# Fitting a nanobody to the surface of TsaE

The target is the tRNA threonylcarbamoyladenosine biosynthesis protein TsaE, from unclassified Spirochaetota: MISEDMNKQSMIVHTPEQTIEIGKEFGSKLRGGEVVLLIGVLGCGKTTFAKGVGEALGIKEDILSPSFSIMNVYEGEKLELYHFDFYRLDDETEIDDLLSEYIYLPDSVTLIEWGEKVKNLIDKYIEISFVINDGERLIEIDTRCWSETLY

The starting binder is a nanobody: EVQLQASGGGFVQPGGSLRLSCAASGSTLSTYAVGWFRQAPGKEREFVSAILRSPDAASYYADSVKGRFTISRDNSKNTVYLQMNSLRAEDTATYYCAPYDIVRNRPEYDYWGQGTQVTVSS

This is the structural model for those sequences.
Amino acid sequence: MISEDMNKQSMIVHTPEQTIEIGKEFGSKLRGGEVVLLIGVLGCGKTTFAKGVGEALGIKEDILSPSFSIMNVYEGEKLELYHFDFYRLDDETEIDDLLSEYIYLPDSVTLIEWGEKVKNLIDKYIEISFVINDGERLIEIDTRCWSETLY
Amino acid sequence: EVQLQASGGGFVQPGGSLRLSCAASGSTLSTYAVGWFRQAPGKEREFVSAILRSPDAASYYADSVKGRFTISRDNSKNTVYLQMNSLRAEDTATYYCAPYDIVRNRPEYDYWGQGTQVTVSS
Repeated sequence: MISEDMNKQSMIVHTPEQTIEIGKEFGSKLRGGEVVLLIGVLGCGKTTFAKGVGEALGIKEDILSPSFSIMNVYEGEKLELYHFDFYRLDDETEIDDLLSEYIYLPDSVTLIEWGEKVKNLIDKYIEISFVINDGERLIEIDTRCWSETLY
Repeated sequence: EVQLQASGGGFVQPGGSLRLSCAASGSTLSTYAVGWFRQAPGKEREFVSAILRSPDAASYYADSVKGRFTISRDNSKNTVYLQMNSLRAEDTATYYCAPYDIVRNRPEYDYWGQGTQVTVSS
């Protein structure tokens, strides 16, 4: 079935708490296997969103940016969370090698900060953009490159 | 599973306004994200707007309706509203409300109800 509906929506957020709540709502609907690209400049809300996702998954640990470790792994109630941050890494072959074992796994979700760097490497993902425009913060969710395995 | 019912459609001239209502029976709507969707004749269903669960109730809109439509929630009436202003002929459709899946931009369950018809006269 082909849909012409808009697979892109945006929200204005005014506080970090709203970013967390959007992340929590998003995380509450994850089923496993999703790859989510978090795109935006430093300080724009990517890790704040990830904290919301972690809360929805039942993760007890603080979700921290893995910019130095490249990846952190967290155990949720039903799903594991693989949290990548490719800020420090530009080599596509190295990124592909690191990423390939941790995407599309049915018992996990993969969140990728600086996810624009993987768009040439994978073709199935949910894209979340964090935009700062004249003091306003927008979160844009784009599902045009995502398709579900039906149950 | 919660059952939601859309109402408040009608005939309106271009530039006019309508307010749609989305009500739940037997369930507290404030604990659900709620989405509005529409389907014009011969077209696929498309996303219009959504409002997240209380208390922070963040909201968002399809580009085609942004600035003209406003979604809101009144928990005391267990109802979500869609205020539609500056209506255009292309807004003519059957409008549906449902619990919203933000990940997939579609209803949480495969329940659409009957919807409510909005017709903007040309």

Numbering runs sequentially along each chain, without an antibody scheme. The site on TsaE includes a helix carrying Ile22, Glu25, Phe26 and Lys29, a charged loop with Arg31 and Glu34, and strands bearing Gln9, Met11 and Ile141. The nanobody meets it mainly through two loops, CDR2 and CDR3.

Every structure and binding outcome here is computed rather than measured. Each candidate changes the parent sequence, meaning the best design so far, and replaces it only if it ranks higher.

## CDR2 and CDR3 at the helix and strands

Q: What does Pro55→Ser + Ser59→Gly do in CDR2? Pro55 has no lasting target contact, and Ser59 only grazes target Ser10 and Met11.

A: The calculation favors the pair, which enters the parent sequence. Neither new residue holds a contact, although binder Arg106 now meets target Ile2. The contacts do not clearly explain the gain.

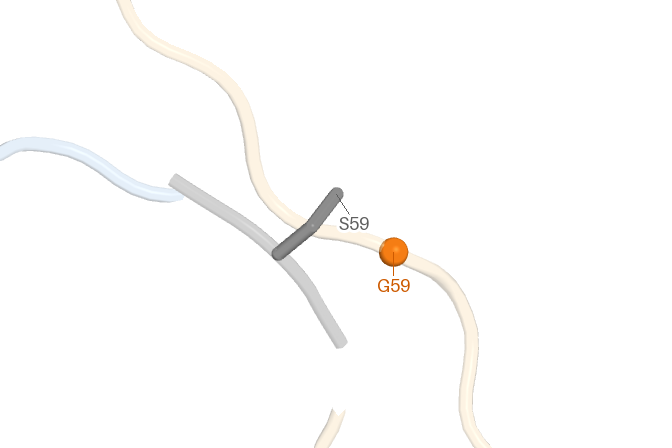
Ser59→Gly, with the old side chain gray and the new orange; target residues, blue in close-ups, are too distant to appear here. In every panel, a dashed line is a polar contact in that particular model; the text counts only contacts that most of the models share.

Q: CDR3's Asn105 lies against target Met6 and Gln9, hydrogen bonding to the Met6 backbone. How does Asn105→Tyr fare?

A: It is predicted to bind much more weakly. Tyrosine covers target Met6 through Gln9 and Ile141, making new backbone hydrogen bonds. However, binder Ile102 loses target Phe26, and binder Arg104 loses its bond to target Lys29. The large ring may displace the rest of the loop.

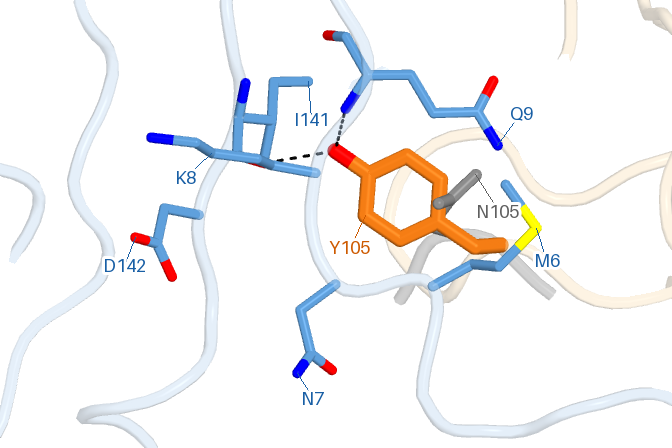
Asn105→Tyr beside target Met6 through Gln9 and Ile141.

Q: Binder Arg53 forms a salt bridge with target Glu25 and a hydrogen bond with Ser28, but sits near the target's positive Lys29. What follows from Arg53→Tyr?

A: The candidate is strongly disfavored by the calculation. No reliable bound arrangement emerges, plausibly because neutral tyrosine cannot replace the salt bridge.

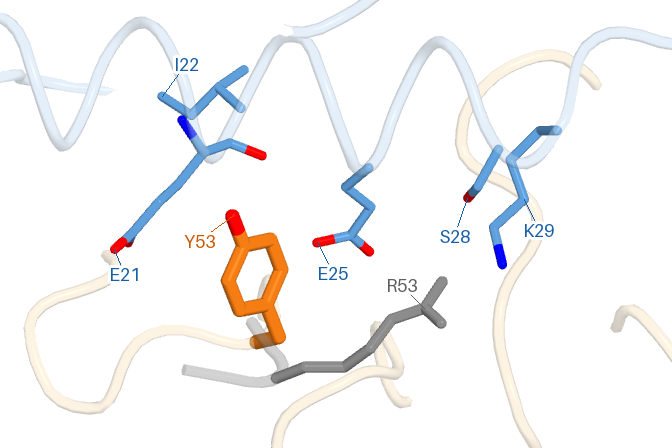
Arg53→Tyr with target Glu25, Ser28 and Lys29.

Q: What about Arg53→Ile + Ile102→Val? Besides that same arginine, this changes a CDR3 residue nestled among target Met11, Glu25, Phe26 and Ile141, its backbone bonded to target Gln9.

A: Binding is predicted to be severely impaired, and the nanobody's placement is uncertain. Either the lost charge or the smaller hydrophobic side chain could be responsible.

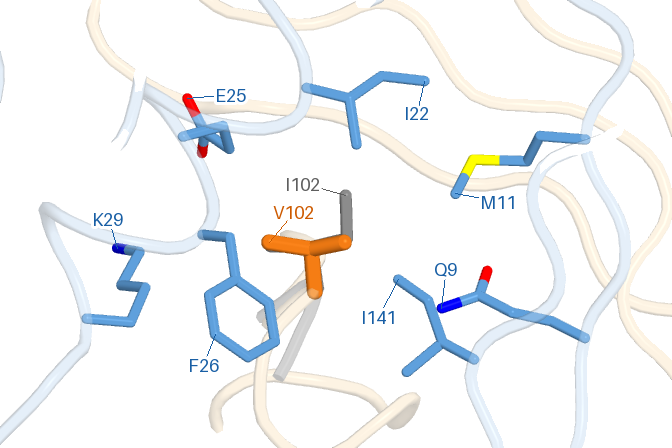
Ile102→Val among target Met11, Glu25, Phe26 and Ile141.

Q: Binder Glu108 rests against target Lys29 in a salt bridge. What happens with Glu108→Gly?

A: This candidate is far inferior by the score. Glycine keeps no contact, and a new hydrogen bond from binder Ser54 to target Glu21 does not compensate. The charge pair probably matters, though glycine may also loosen the loop.

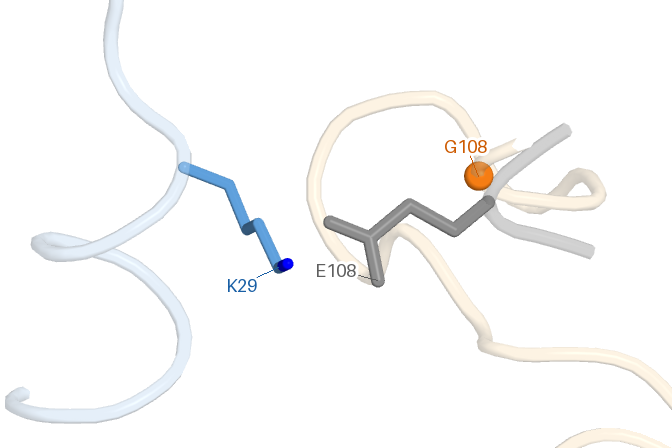
Glu108→Gly opposite target Lys29.

Q: How does Leu29→Ile + Ile102→Leu compare? Binder Leu29 has no regular target partner, while Ile102 occupies the patch around target Phe26.

A: Weaker binding is predicted. Leu102 keeps the same packing partners but lacks the backbone hydrogen bond to target Gln9. Side-chain branching may matter here, although the change at binder position 29 could contribute.

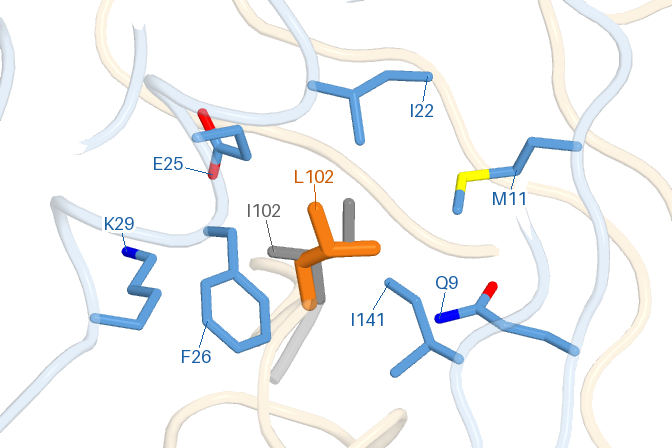
Ile102→Leu with target Gln9, Met11, Phe26 and Ile141.

Q: Binder Asp101 leans on target Lys29. What is the effect of Asp101→Gly?

A: The calculation strongly disfavors it and finds no dependable placement. An acidic side chain likely suits this positive stretch of the target, and glycine may also make CDR3 too flexible.

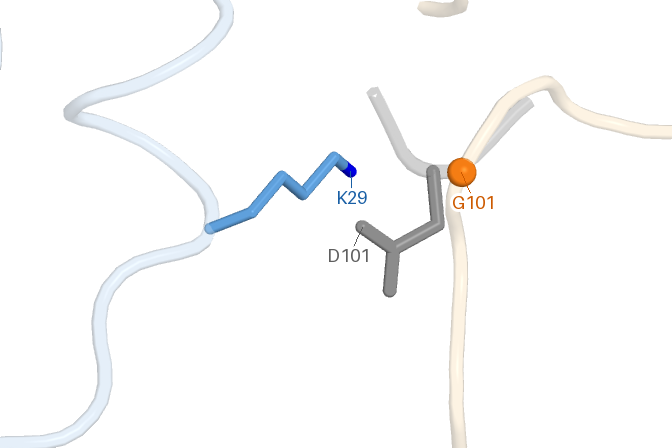
Asp101→Gly overlaid on the parent's pose, near target Lys29.

Q: Binder Leu52 touches target Glu21, Ile22 and Glu25. Binder Arg104 lies against target Arg31, bonds to the Lys29 backbone and pairs with Glu148. What comes of Leu52→His + Arg104→Asn?

A: The pair is predicted to bind far more weakly, with no trustworthy geometry. Lost helix packing and a lost salt bridge are both possible causes.

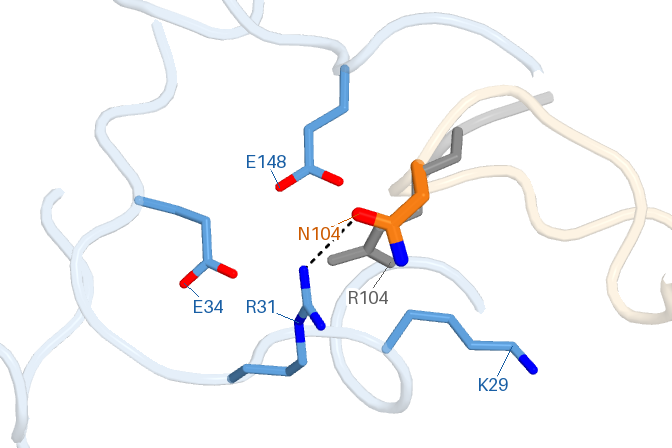
Arg104→Asn with target Lys29, Arg31, Glu34 and Glu148.

Q: And Leu52→Gly + Ile102→Phe, which changes both the leucine on the target helix and the isoleucine beside target Phe26?

A: It is much inferior by the score, and its contacts cannot be assigned. Glycine removes a side chain, while phenylalanine may crowd the patch.

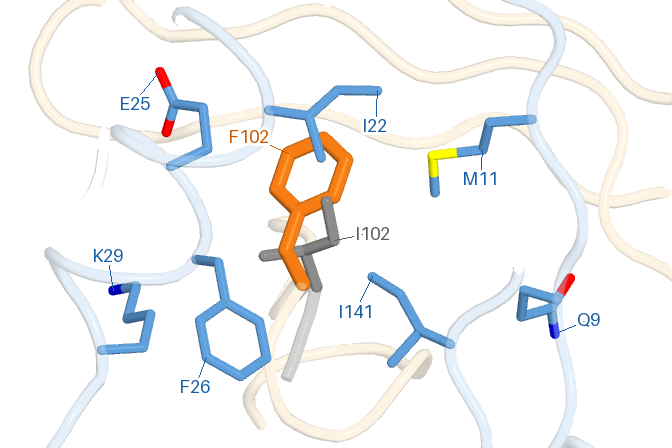
Ile102→Phe among target Met11, Phe26 and Ile141.

Q: Binder Leu52 and Arg53 both contact target Glu25. How does Leu52→Trp + Arg53→Glu turn out?

A: It is predicted to impair binding greatly, leaving the complex poorly defined. Glutamate could repel target Glu25, and tryptophan may be too bulky.

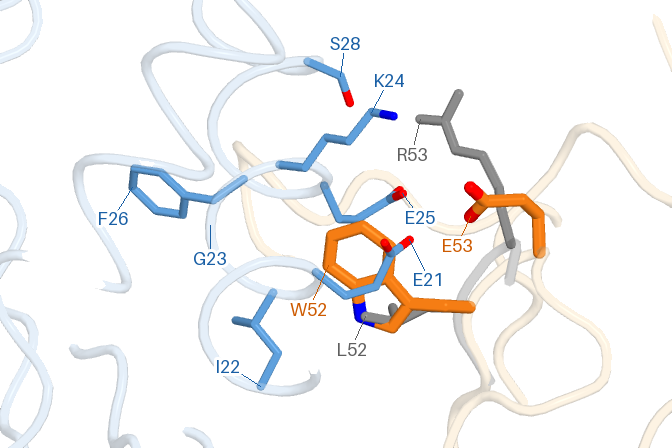
Leu52→Trp + Arg53→Glu overlaid on the parent's pose, beside target Glu21, Ile22, Glu25 and Ser28.

## CDR3 beside the target's N-terminal segment

Q: Binder Asn105 still hydrogen bonds to the backbone of target Met6. What does Asn105→Leu do?

A: It is predicted to bind more tightly and becomes the parent sequence. Leucine settles against target Asn7, Lys8, Gln9, Ile141 and Thr143. Target Gln9 gains contact with binder Phe47 and loses its hydrogen bond to binder Tyr100. A medium-sized nonpolar side chain seems to fill this space without the disturbance tyrosine causes.

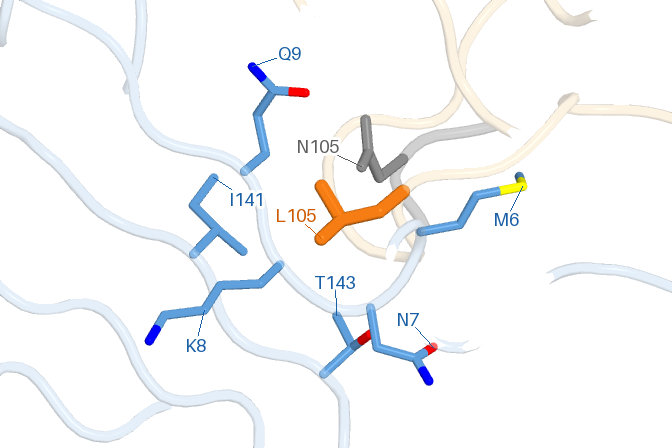
Asn105→Leu with target Met6 through Gln9, Ile141 and Thr143.

Q: Binder Ile102 and Leu105 now both touch target Ile141. What results from Ile102→Phe + Leu105→Arg?

A: The candidate is heavily disfavored by the calculation and has no convincing docked structure. Extra bulk, or a charge against nonpolar surface, could explain this.

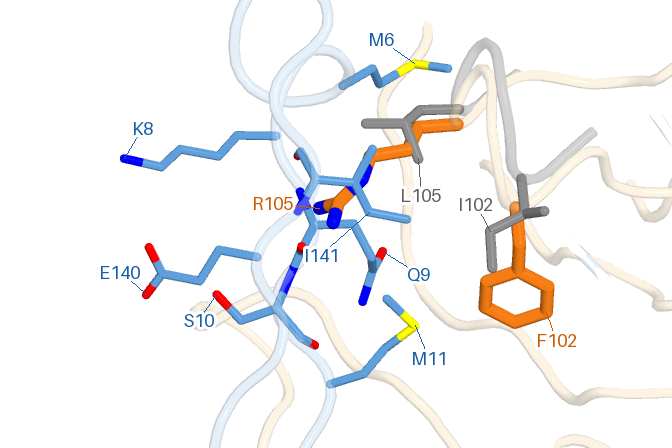
Ile102→Phe + Leu105→Arg overlaid on the parent's pose, near target Lys8, Gln9, Met11 and Ile141.

## CDR1 and CDR2 along the helix

Q: Neither Thr31 nor Ala58 of the binder keeps a target contact. What does Thr31→Asp + Ala58→Ile bring?

A: The pair is predicted to improve binding, and both changes carry forward. Ile58 reaches target Gln18 and Ile22, while Asp31 finds no partner. Added hydrophobic packing is the likelier cause, though neither change is tested alone.

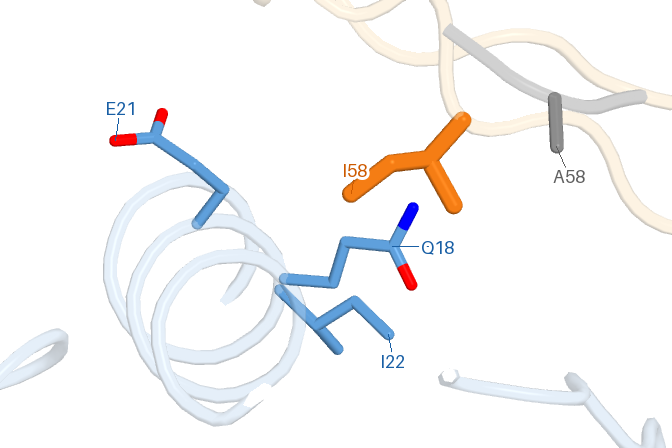
Ala58→Ile beside target Gln18, Glu21 and Ile22.

Q: CDR1's Ala33 just brushes target Glu25. Does Ala33→Ser make a difference?

A: The candidate is about level by the score, so the parent sequence stays. Serine hydrogen bonds to target Glu25, perhaps only repaying the cost of taking both groups out of water.

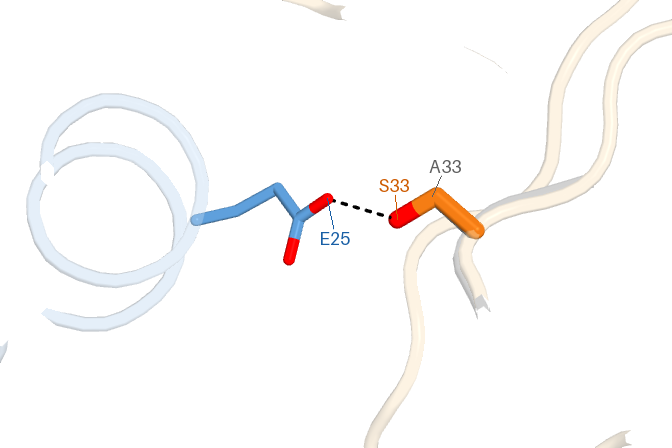
Ala33→Ser next to target Glu25.

Q: What about Ala33→Ser + Gly59→Ser, which combines that change near target Glu25 with a reversion at a glycine lacking contacts?

A: This combination is superior by the score and becomes the parent sequence. Ser33 again bonds to target Glu25, which binder Arg53 now also packs against, while binder Leu52 eases away from target Ile22. Ser59 has no lasting contact, so it may help indirectly through loop shape.

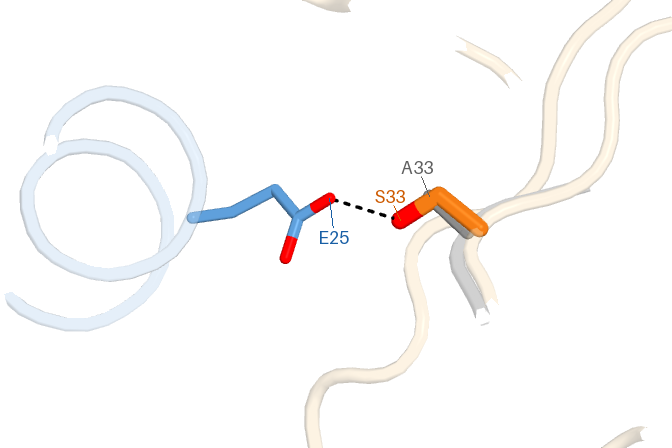
Ala33→Ser in the paired candidate, with target Glu25.

## The flanks of the hydrophobic patch

Q: Binder Ser55 skims target Glu21, and Leu105 lies between target Asn7 through Gln9, Ile141 and Thr143. How does Ser55→Gly + Leu105→Tyr fare?

A: Much weaker binding is predicted. Gly55 has no contact, while tyrosine adds target Met6 and backbone hydrogen bonds. Meanwhile binder Asp101 loses a salt bridge to target Arg31, and binder Val103 leaves target Leu30. The ring may again be shifting CDR3, although glycine could share the blame.

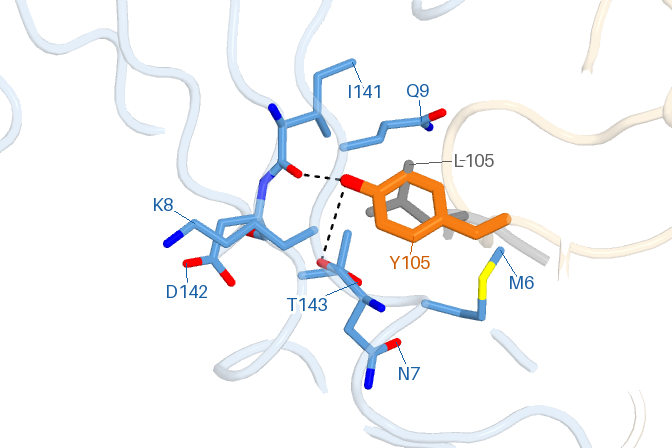
Leu105→Tyr with target Met6 through Gln9, Ile141 and Thr143.

Q: Binder Ile58 touches target Gln18 and Ile22, whereas Pro107 has no consistent partner. What follows from Ile58→Val + Pro107→His?

A: The calculation disfavors it by a wide margin. Valine keeps both contacts and adds target Met11, and histidine makes none, so contacts do not explain the drop. Proline may have been bracing CDR3.

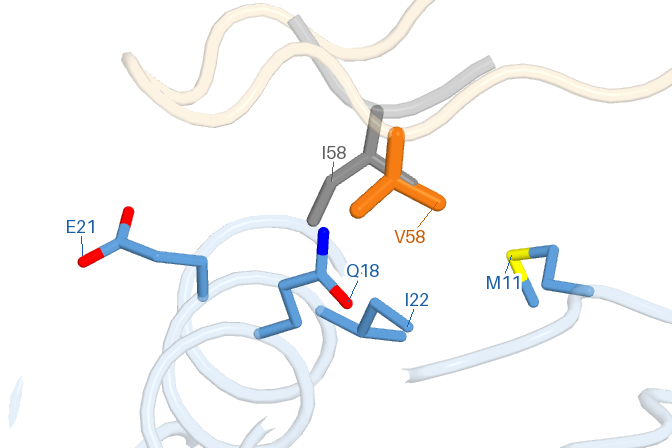
Ile58→Val with target Met11, Gln18, Glu21 and Ile22.

Q: Binder Leu52 now only grazes target Ile22 and Glu25, while Leu105 remains beside target Ile141. What does Leu52→Gly + Leu105→Phe do?

A: It is predicted to impair binding sharply. Phenylalanine adds target Met6 and Gly52 hardly reaches target Glu25. Binder Arg53 loses its hydrogen bond to target Ser28, and binder Asp101 its salt bridge to target Arg31. This fits the idea that rings at binder position 105 disturb other contacts, but glycine may contribute.

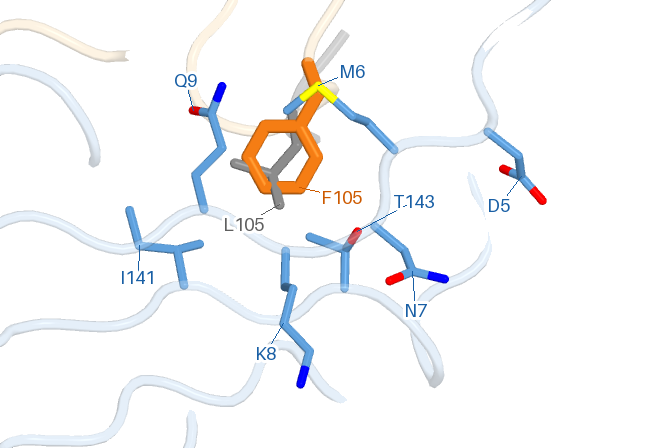
Leu105→Phe with target Asp5 through Gln9, Ile141 and Thr143.

## The whole interface

The best design is strongly favored over the start by the calculation, and its interface is confidently predicted. It carries Thr31→Asp + Ala33→Ser + Pro55→Ser + Ala58→Ile + Asn105→Leu, with position 59 back to serine.

Its sequence is: EVQLQASGGGFVQPGGSLRLSCAASGSTLSDYSVGWFRQAPGKEREFVSAILRSSDAISYYADSVKGRFTISRDNSKNTVYLQMNSLRAEDTATYYCAPYDIVRLRPEYDYWGQGTQVTVSS

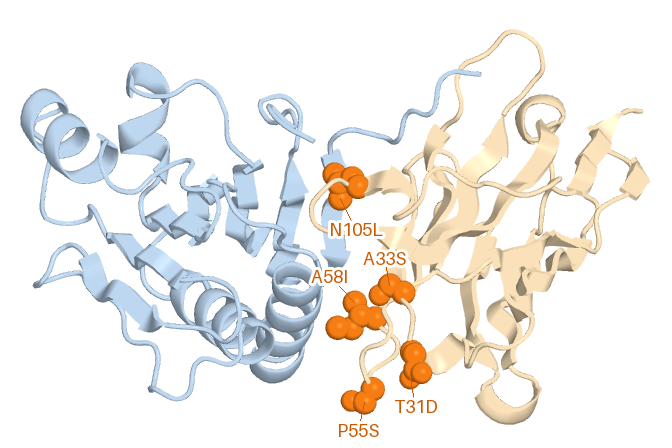
The final complex, with the target pale blue, the binder pale orange and side chains that differ from the start as orange spheres.

The predictions favor an aliphatic center on the binder: Ile102 against target Met11, Phe26 and Ile141, Val103 beside target Phe26 and Leu30, and Leu105 near target Gln9 and Thr143. Binder Ile58 extends this packing to target Ile22.

Around that center they favor complementary charges. Binder Arg53 pairs with target Glu25, which also accepts a hydrogen bond from binder Ser33. Binder Asp101 and Glu108 meet target Arg31 and Lys29, respectively, and binder Arg104 reaches target Glu34 and Glu148.

Single changes argue against tyrosine at binder positions 53 and 105 and glycine at 101 and 108. Paired changes suggest, less directly, keeping Leu52, Ile102, Arg104 and Pro107. On this surface, the predictions favor modest added packing that leaves the surrounding salt bridges intact.